Reading an Antibody Interface, One Substitution at a Time

Target, phosphoribosylglycinamide formyltransferase from Actinomycetota (possibly a single domain of it): MPHPIMFDDDDPYLIRVREIALALPEATEVVAHGRPTFRCGKMFANYGGGEKGTKVRHDQSILFIPDDSERQALEEDSRFFVPAYLGAYGWLGLLLDDATDWTEVAELLDASYRQIAPKRAIAELDTR
Starting design, an antibody Fv with its VH and VL chains: VH: QVQLQQSGPELVRPGASVKMSCKASGYTSTLYVMHWVKQRPGQALEWIGMINLLTGEETLNQKFRGKATLNVDKSSNTAYMQLSSLTSEDSAVYYCARGMFELDYWGQGTTLTVSS VL: DIQMTQSPASLSASVGETVTITCRASENDPFFLTWYQQKQGKSPQLLVYNNYLADEGVPSRFSGSGSGTQFSLKINSLQPEDFGGYFCQHNFYLPPTFGGGTKLEVK

The two are predicted to dock like this:
């Protein structure tokens, strides 16, 4: 049973996220459970997610795999949330708005990607 | 390369508890989720639960609530599973495995025999 | 819970034959099915994830396919080392669930 679509292709934040995520080597997009997911084989980012423990949806957010050294600081930052389901796997979400630092988004997605990507893809990224 | 080393086989009496371990090495990813899986001959594998090795947050299959408890010692990168109130139905091979959705690294398994 | 129905439960084949093992999910799931190999007395090893992506180092004779509720693992030109156990896993919804397994034996 397909999930309802929870994003708009004309969403300016999604457009920016797609530009960043799909520029990574071998990155692809697959819509799963009504939301864009970004993969290098394995998933490294989602656009949009629900917040753990509530019915709140954050349709304009990115879900990503945080670096260990940053996790505690990010969890204390009000711009970040623990997503439903993926939070159990250690993922975090970042709310997107007009004040979003897109260099920060690019850094978070790069770090998330490096945690799952094969060595050849990381080597290509490092030569850019 | 990730390697998962599990504790040795256990022979225990019904009603006892057992604690088994899974030590991760070569663990360079921040994917700190360790899964536990039960395998009995002639039956499908069963997912017991997972634990976040960084935070200690446990997620259990409802079927194993009250039976299994998952813990972690982050300083040694070791996950533990305790099984309580053992019966012959708990006799199985227990695996730890790493992965998010697909389980790409597996321990060698710990055989538990519950015998009167 | 999503239930996985795997068939056949056992299969006899000769070296050089091509075999297909199937799994059916009780619900349509756009997230991906995973295939594992488990040789006698050994731990499982990942073969295929996301329905069709081979894990690193897996021989090209292994291929996965399927969508919706129907999934297959195909092994072209069986080699002696391919005999053993195979099982699928649905891994998106919690709890993840496994197929009942297929024992692939030499004829």
């Amino acid at each position: 049973m397909p999930h309802p679509i929870m994003f708009d292709d004309d969403d300016p934040y999604l457009i920016r996220v797609r530009e960043i995520a799909l520029a990574l080597p071998e990155a692809t997009e697959v819509v799963a459970h009504g939301r864009p997911t970004f993969r290098c084989g394995k998933m490294f980012a989602n656009y949009g997610g629900g917040e753990k423990g509530t019915k709140v949806r954050h349709d304009q957010s990115i879900l990503f795999i945080p670096d260990d050294s940053e996790r505690q600081a990010l969890e204390e930052d009000s711009r970040f949330f623990v997503p439903a389901y993926l939070g159990a796997y250690g993922w975090l979400g970042l709310l997107l708005d007009d004040a979003t630092d897109w260099t920060e988004v690019a850094e978070l997605l790069d770090a998330s990607y490096r945690q799952i990507a094969p060595k050849r893809a990381i080597a290509e990224l490092d030569t850019r | 390369q990730v390697q998962l080393q599990q504790s040795g086989p256990e022979l225990v009496r019904p009603g006892a508890s057992v604690k088994m371990s899974c030590k991760a090495s070569g663990y360079t990813s921040t994917l700190y989720v360790m899964h536990w899986v039960k395998q009995r001959p002639g039956q499908a594998l069963e997912w017991i639960g997972m634990i976040n090795l960084l935070t200690g947050e446990e997620t259990l299959n409802q079927k194993f609530r009250g039976k299994a408890t998952l813990n972690v010692d982050k300083s040694s990168n070791t996950a533990y599973m305790q099984l309580s109130s053992l019966t012959s139905e708990d006799s199985a091979v227990y695996y730890c495995a790493r992965g998010m959705f697909e389980l790409d690294y597996w321990g060698q398994g710990t055989t538990l025999t519950v015998s009167s | 819970d999503i239930q996985m129905t795997q068939s056949p439960a056992s299969l006899s084949a000769s070296v050089g034959e091509t075999v297909t093992i199937t799994c059916r999910a009780s619900e349509n799931d756009p997230f991906f099915l995973t295939w594992y190999q488990q040789k006698q007395g050994k731990s499982p090893q990942l073969l295929v994830y996301n329905n069709y992506l081979a894990d690193e180092g897996v021989p090209s004779r292994f291929s996965g396919s399927g969508s919706g509720t129907q999934f297959s693992l195909k092994i072209n030109s069986l080699q002696p080392e391919d005999f053993g156990g195979y099982f699928c896993q649905h891994n998106f919804y919690l709890p993840p669930t496994f197929g009942g397994g297929t024992k692939l034996e030499v004829k």

Residues are numbered sequentially along each chain, not by an antibody scheme. Every structure and every binding outcome below is computed; none has been measured, so whether any design really binds is unknown.

The site mixes greasy and charged surface. On the VH side, the target offers Ile65, Leu86, Ala88 and Tyr89, with Lys42, Lys52, Asp68 and Arg71 around them. VH Met50, Met100 and Phe101 cover the greasy part, while VH Glu57 and Asp104 form salt bridges with target Lys52 and Lys42. On the VL side, Phe92 and Tyr93 sit against target His33, and Asn50 hydrogen-bonds to the backbone of target Gly41. Each design below changes the best design so far, which at first is the starting design.

1. The first design carries VH p.Tyr32Asn/VL p.Phe31Arg/VL p.Phe92Ile. It is expected to be a weaker binder, so the starting design stays. In CDR-H1, Tyr32 both hydrogen-bonds to target Asp68 and lies against it; Asn32 keeps only the hydrogen bond. In CDR-L1, Arg31 gains contact with target His33. In CDR-L3, Phe92 covers target His33 and Tyr85, whereas Ile92 is left with a backbone hydrogen bond to Tyr89. Lost aromatic contact may explain the result, but the three substitutions cannot be separated.

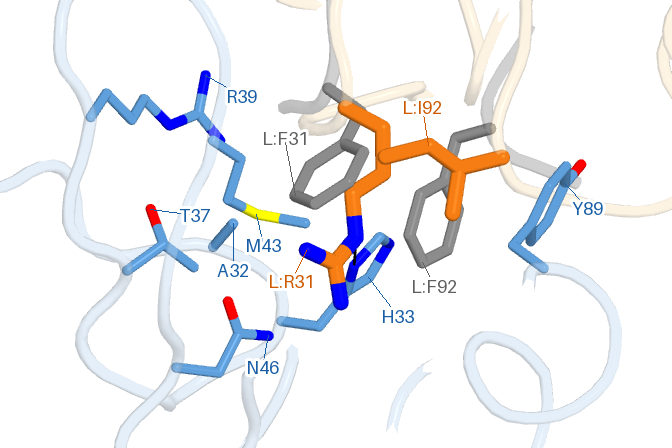
Close-up of VL p.Phe31Arg/p.Phe92Ile, with the old side chains in gray, the new ones in orange and target residues Ala32, His33, Thr37, Arg39, Met43, Asn46 and Tyr89 in blue. Each close-up shows one of several predicted models, with close polar atoms joined by dashes; a bond that most other predictions lack is treated as absent in the text.

2. Next comes VH p.Leu54Tyr/VL p.Phe92Tyr, expected to bind about as well as the best design so far, which is kept. In CDR-H2, Leu54 touches target Arg71; Tyr54 also reaches Asp68 and hydrogen-bonds to its backbone. In CDR-L3, Tyr92 stays on target His33 but trades Tyr85 for Leu86. The added contacts look useful, yet they bring no predicted gain, and the structure does not say why.

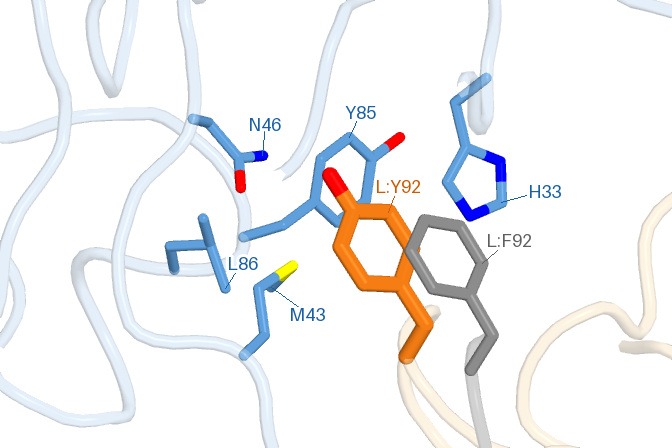
Close-up of VL p.Phe92Tyr with target residues His33, Met43, Asn46, Tyr85 and Leu86.

3. The design with VH p.Thr59Asn/VL p.Pro30Phe is predicted to be level with the best design so far, and neither substitution is carried forward. VH residue 59, in CDR-H2, only grazes target Ala88 before and after. In CDR-L1, Pro30 has no lasting contact, while Phe30 rests on target Ala32 and His33. Perhaps this extra aromatic surface lies too far toward the edge to matter.

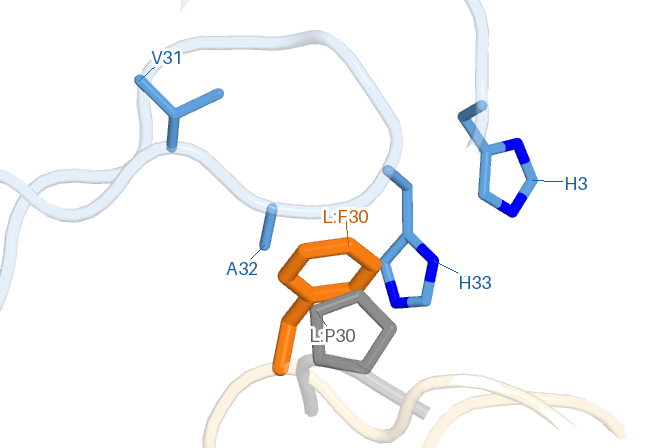
Close-up of VL p.Pro30Phe with target residues His3, Val31, Ala32 and His33.

4. With VH p.Met100Tyr/VL p.Tyr93Trp, the design is expected to be a weaker binder and is set aside. In CDR-H3, Met100 touches target Ile65 and Tyr89; Tyr100 keeps only Ile65. In CDR-L3, Trp93 gains broad contact with target His3, His33 and Tyr85 and a hydrogen bond to His33, but gives up the one to His3. The lost contact with Tyr89 is a possible cause, though the pair was tested together.

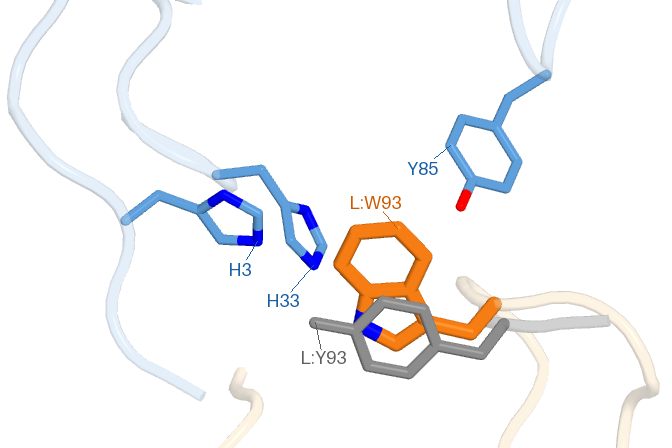
Close-up of VL p.Tyr93Trp with target residues His3, His33 and Tyr85.

5. Here two VL side chains are cut back, p.Pro30Ala/p.Leu53Ala, and the design is expected to bind about as well as before. The best design so far is unchanged. Residue 30 has no lasting contact either way. In CDR-L2, Leu53 lies against target Gly41, and Ala53 loses that contact. Meanwhile VL Phe32 settles onto target Ala32. The level outcome suggests that Leu53 contributes little.

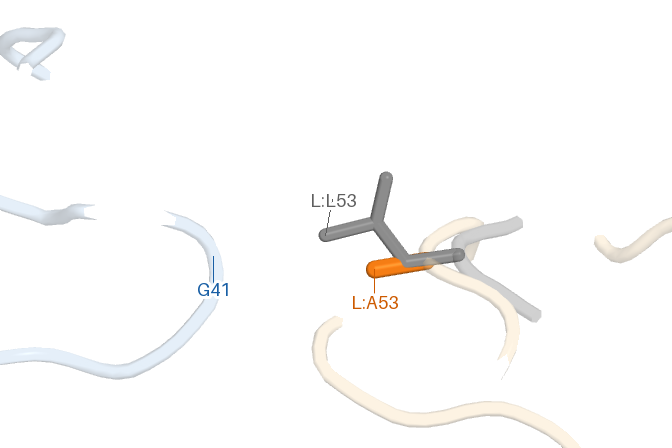
Close-up of VL p.Leu53Ala with target residue Gly41.

6. VH p.Leu54Tyr returns, now with VL p.Phe92Trp, and the design is again predicted to be no better and no worse; it is not kept. Tyr54 contacts target Asp68 but not Arg71. Trp92 spreads over target His33, Met43 and Leu86 and hydrogen-bonds to His33. Position 92 seems to accept different aromatic rings, as one would expect beside a largely greasy, aromatic surface.

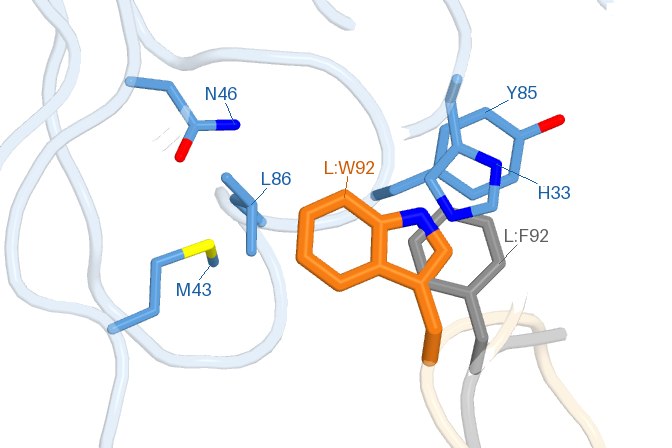
Close-up of VL p.Phe92Trp with target residues His33, Met43, Asn46, Tyr85 and Leu86.

7. VH p.Phe101Val/VL p.Asn28Ser/VL p.Asn50Met is expected to be a far weaker binder, and the best design so far stands. In CDR-H3, Phe101 covers target Met43, Leu86 and Tyr89. VL Asn50 bonds to the backbone of target Gly41, while VL Asn28 has no lasting contact. The model finds no dependable placement for the new design, so there are no new contacts to read. Val101 is smaller and not aromatic, which may leave the greasy surface poorly covered, but the blame is shared.

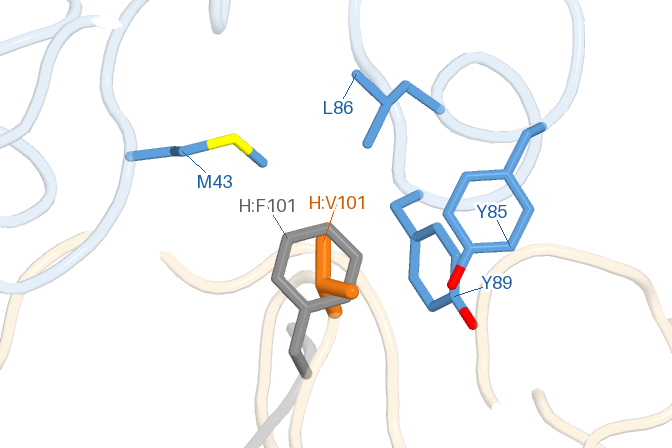
Close-up of VH p.Phe101Val with target residues Met43, Tyr85, Leu86 and Tyr89.

8. A single substitution, VH p.Met50Trp, is predicted to make a far weaker binder and is dropped. In CDR-H2, Met50 sits on target Ala88 and Tyr89, near the middle of the VH contact. With Trp50 the model cannot settle how the chains meet. Because nothing else changes, the loss belongs to this residue; the likely reason is that Trp is too large for the space Met fills.

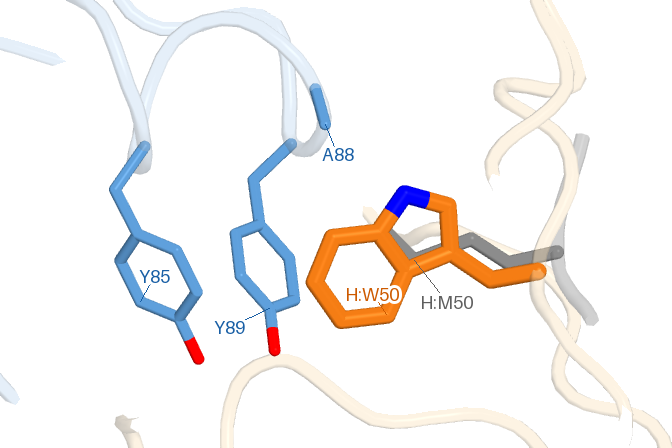
Close-up of VH p.Met50Trp with target residues Tyr85, Ala88 and Tyr89.

9. VL p.Asn28Asp, also alone, is expected to leave binding about where it was, and it is not carried forward. Asn28, in CDR-L1, has no lasting contact with the target. Asp28 merely grazes target Met1 and Pro2. A charge placed there finds no partner of opposite charge, which fits the flat result.

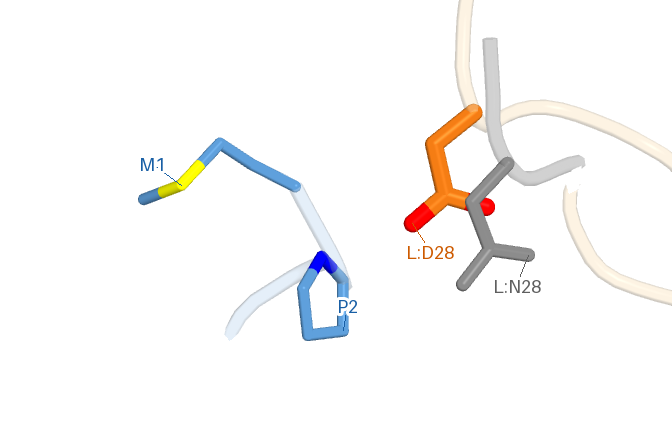
Close-up of VL p.Asn28Asp with target residues Met1 and Pro2.

10. The design combining VH p.Phe101Tyr/VH p.Asp104Asn/VL p.Phe92Tyr is expected to be a weaker binder, so the best design so far remains. Tyr101 keeps all the target contacts of Phe101 and adds a hydrogen bond to Trp91. Tyr92 contacts target His33 and Leu86. In CDR-H3, however, Asp104 forms a salt bridge with target Lys42, and uncharged Asn104 only grazes it. That lost charge pair is the plainest candidate, not a proven cause.

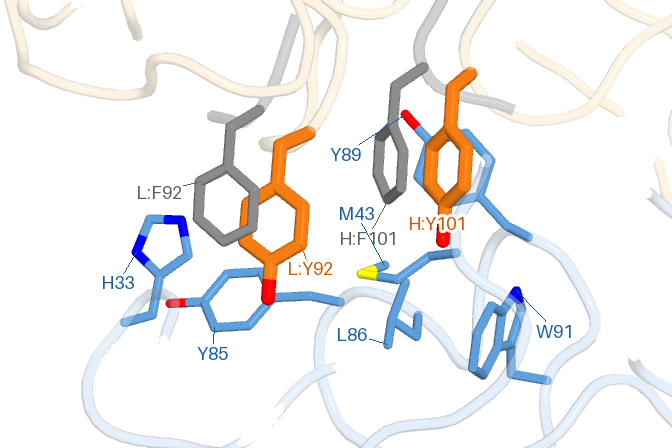
Close-up of VH p.Phe101Tyr and VL p.Phe92Tyr with target residues His33, Met43, Tyr85, Leu86, Tyr89 and Trp91.

11. VH p.Asp104Glu/VL p.Asn28His/VL p.Phe31Val is predicted to match the best design so far, without replacing it. Glu104 keeps the salt bridge with target Lys42, as its negative charge allows. In CDR-L1, His28 reaches target Pro2, Val31 only skims His33 where Phe31 skimmed Arg39, and the unchanged Pro30 now touches Ala32. None of these shifts changes the prediction noticeably.

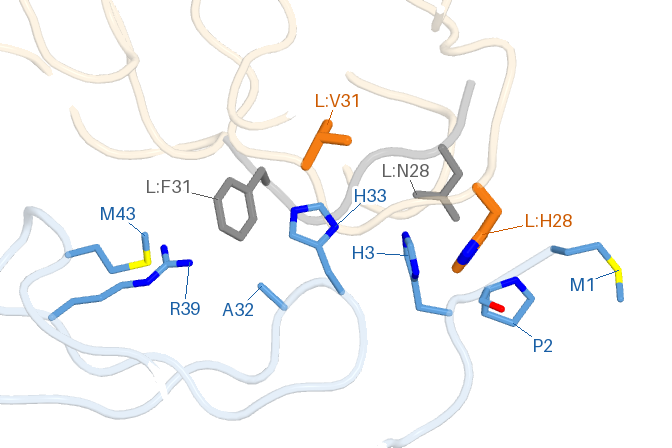
Close-up of VL p.Phe31Val/p.Asn28His with target residues Met1, Pro2, His3, Ala32, His33, Arg39 and Met43.

12. This design joins VH p.Leu54Tyr/VL p.Phe32Asp/VL p.Phe92Tyr. It is expected to be a stronger binder, and all three substitutions are carried forward. Tyr54 again contacts target Asp68 and Arg71 and bonds to the backbone of Asp68. Tyr92 touches target His33 and Leu86, with a backbone hydrogen bond to Tyr89. In CDR-L1, Phe32 only brushed target Arg39; Asp32 hydrogen-bonds to His33. The same Tyr54 and Tyr92 pair without Asp32 was level in the second design, so the gain appears to depend on Asp32, probably because an acid suits this polar, basic corner.

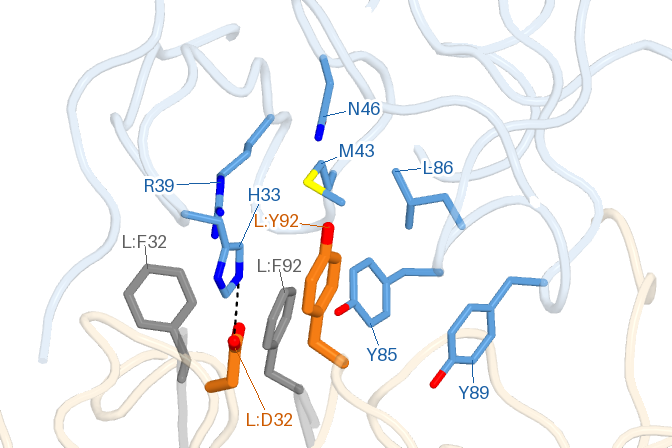
Close-up of VL p.Phe92Tyr/p.Phe32Asp with target residues His33, Arg39, Met43, Asn46, Tyr85, Leu86 and Tyr89.

13. Built on that, VL p.Pro30Val/p.Tyr93Gly is expected to be a stronger binder still, and both substitutions are kept. Val30 gives up the contact Pro30 had with target Ala32. Tyr93 had touched target His3, His33 and Tyr85, with hydrogen bonds to both histidines; Gly93 keeps just a backbone hydrogen bond to Tyr85. In return, VL Phe31 gains a backbone bond to target Arg39, and Tyr92 gains Ala32 and a backbone bond to His33. Removing the bulk at 93 may let its neighbors sit closer, though the two substitutions are not separated.

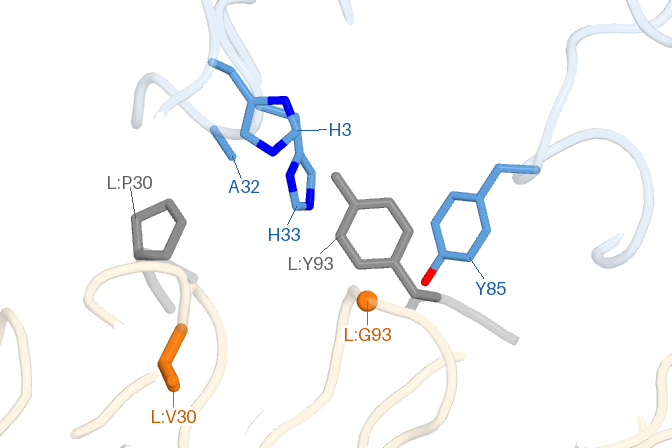
Close-up of VL p.Tyr93Gly/p.Pro30Val with target residues His3, Ala32, His33 and Tyr85.

14. One substitution, VL p.Leu53Pro, is predicted to give a stronger binder and becomes part of the best design so far. Leu53 lies on target Gly41; Pro53 merely skims Arg120. The gains are next door in CDR-L2, where Tyr52 and Asp55 now touch target Pro118, while VH Met100 loses Trp91. Proline is rigid, so it may help by holding the loop rather than by its own contact.

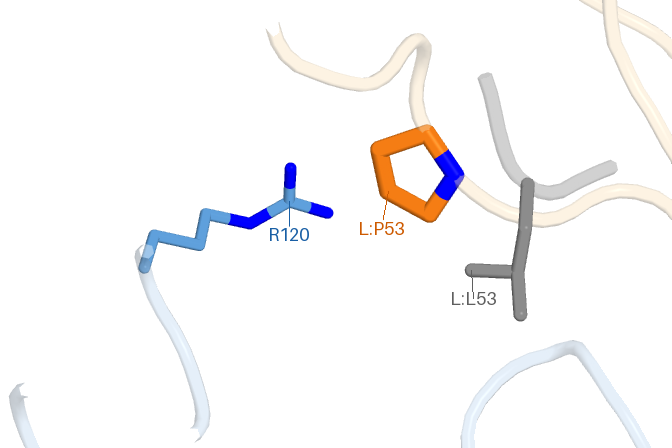
Close-up of VL p.Leu53Pro with target residue Arg120, the old binder laid onto the new pose.

15. VL p.Ala54Ile/p.Leu94Ile is expected to be a weaker binder and is not carried forward. In CDR-L2, Ala54 makes a backbone hydrogen bond to target Arg120, which Ile54 loses. In CDR-L3, residue 94 rests on target Tyr85 either way, but Tyr92 lets go of Ala32. VH gains contacts with target Asp68 and Lys42, evidently not enough to compensate. The bulkier Ile54 may disturb the loop, though Ile94 could share the blame.

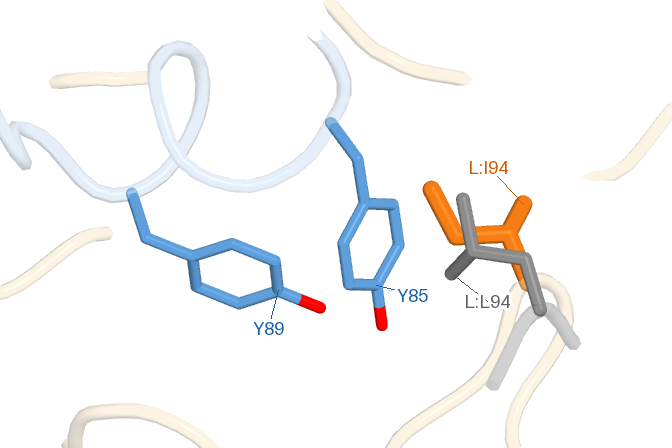
Close-up of VL p.Leu94Ile with target residues Tyr85 and Tyr89.

16. With VH p.Glu57Ala/VL p.Tyr92Phe/VL p.Gly93Lys, the design is expected to be a far weaker binder, and the best design so far holds. Ala57 cannot form the salt bridge that Glu57 makes with target Lys52. Phe92, lacking the hydroxyl, loses the hydrogen bond to target Asn46, along with contacts to Ala32 and Leu86. Lys93 keeps the backbone bond to Tyr85. The missing charge pair is a reasonable suspect, but the contacts cannot divide the loss among the three.

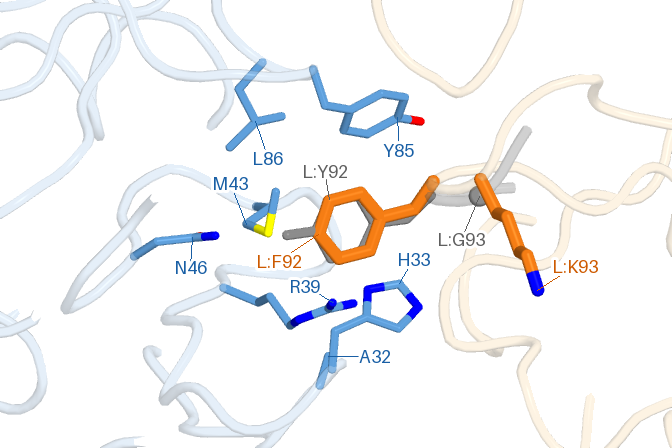
Close-up of VL p.Tyr92Phe/p.Gly93Lys with target residues Ala32, His33, Arg39, Met43, Asn46, Tyr85 and Leu86.

17. VL p.Pro53Ser/p.Gly93Val is likewise predicted to be a far weaker binder and is left out. Ser53 has no lasting target contact. Val93 touches target Tyr85 but loses the backbone hydrogen bond that Gly93 makes to it. Across the interface, VH Tyr32 lets go of Arg71 and Gly90, and VH Asn52 loses its bond to the backbone of Ala88. A side chain at 93 may crowd the contact, but Ser53 could contribute too.

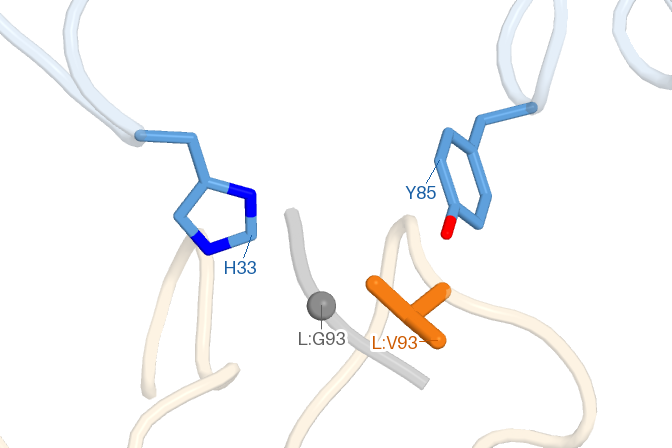
Close-up of VL p.Gly93Val with target residues His33 and Tyr85.

The best design overall is therefore the one reached with VL p.Leu53Pro. It carries VH p.Leu54Tyr and VL p.Pro30Val/p.Phe32Asp/p.Leu53Pro/p.Phe92Tyr/p.Tyr93Gly, and is expected to be a far stronger binder than the starting design.

Final design, VH and VL: VH: QVQLQQSGPELVRPGASVKMSCKASGYTSTLYVMHWVKQRPGQALEWIGMINLYTGEETLNQKFRGKATLNVDKSSNTAYMQLSSLTSEDSAVYYCARGMFELDYWGQGTTLTVSS VL: DIQMTQSPASLSASVGETVTITCRASENDVFDLTWYQQKQGKSPQLLVYNNYPADEGVPSRFSGSGSGTQFSLKINSLQPEDFGGYFCQHNYGLPPTFGGGTKLEVK

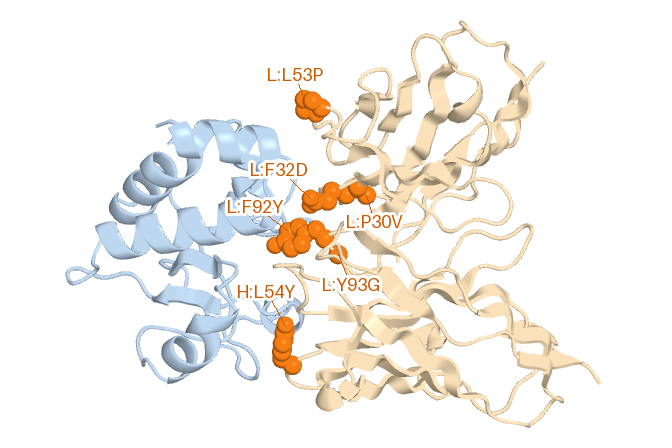
The whole final complex, target in pale blue and binder in pale orange, with the side chains that differ from the start shown as orange spheres.

What does this target want from a binder? In VH, the predictions favor Met50 against target Ala88 and Tyr89, and clearly disfavor Trp there. They favor an aromatic residue at 101 over target Met43, Leu86 and Tyr89, although Val101 was tested only in company. Acids suit positions 57 and 104, facing target Lys52 and Lys42: Glu104 serves as well as Asp104, while designs that lose either charge are predicted to be weaker, always with other changes present.

In VL, the clearest single lessons are Asp32, which in the final model forms a salt bridge with target Arg39, and Pro53, beside Tyr52 and Asp55, which both engage target Arg120. Position 92 favors an aromatic ring, and in the final model the hydroxyl of Tyr92 also reaches target Asn46. Position 93 favors glycine: designs with Trp, Lys or Val there are all predicted to be weaker, though never with that change alone. Position 28 matters little, judging by Asp and His. The predictions advise against adding bulk at VH 50 or VL 93, and against giving up an acid that faces a target lysine. More contact is not by itself a better prediction.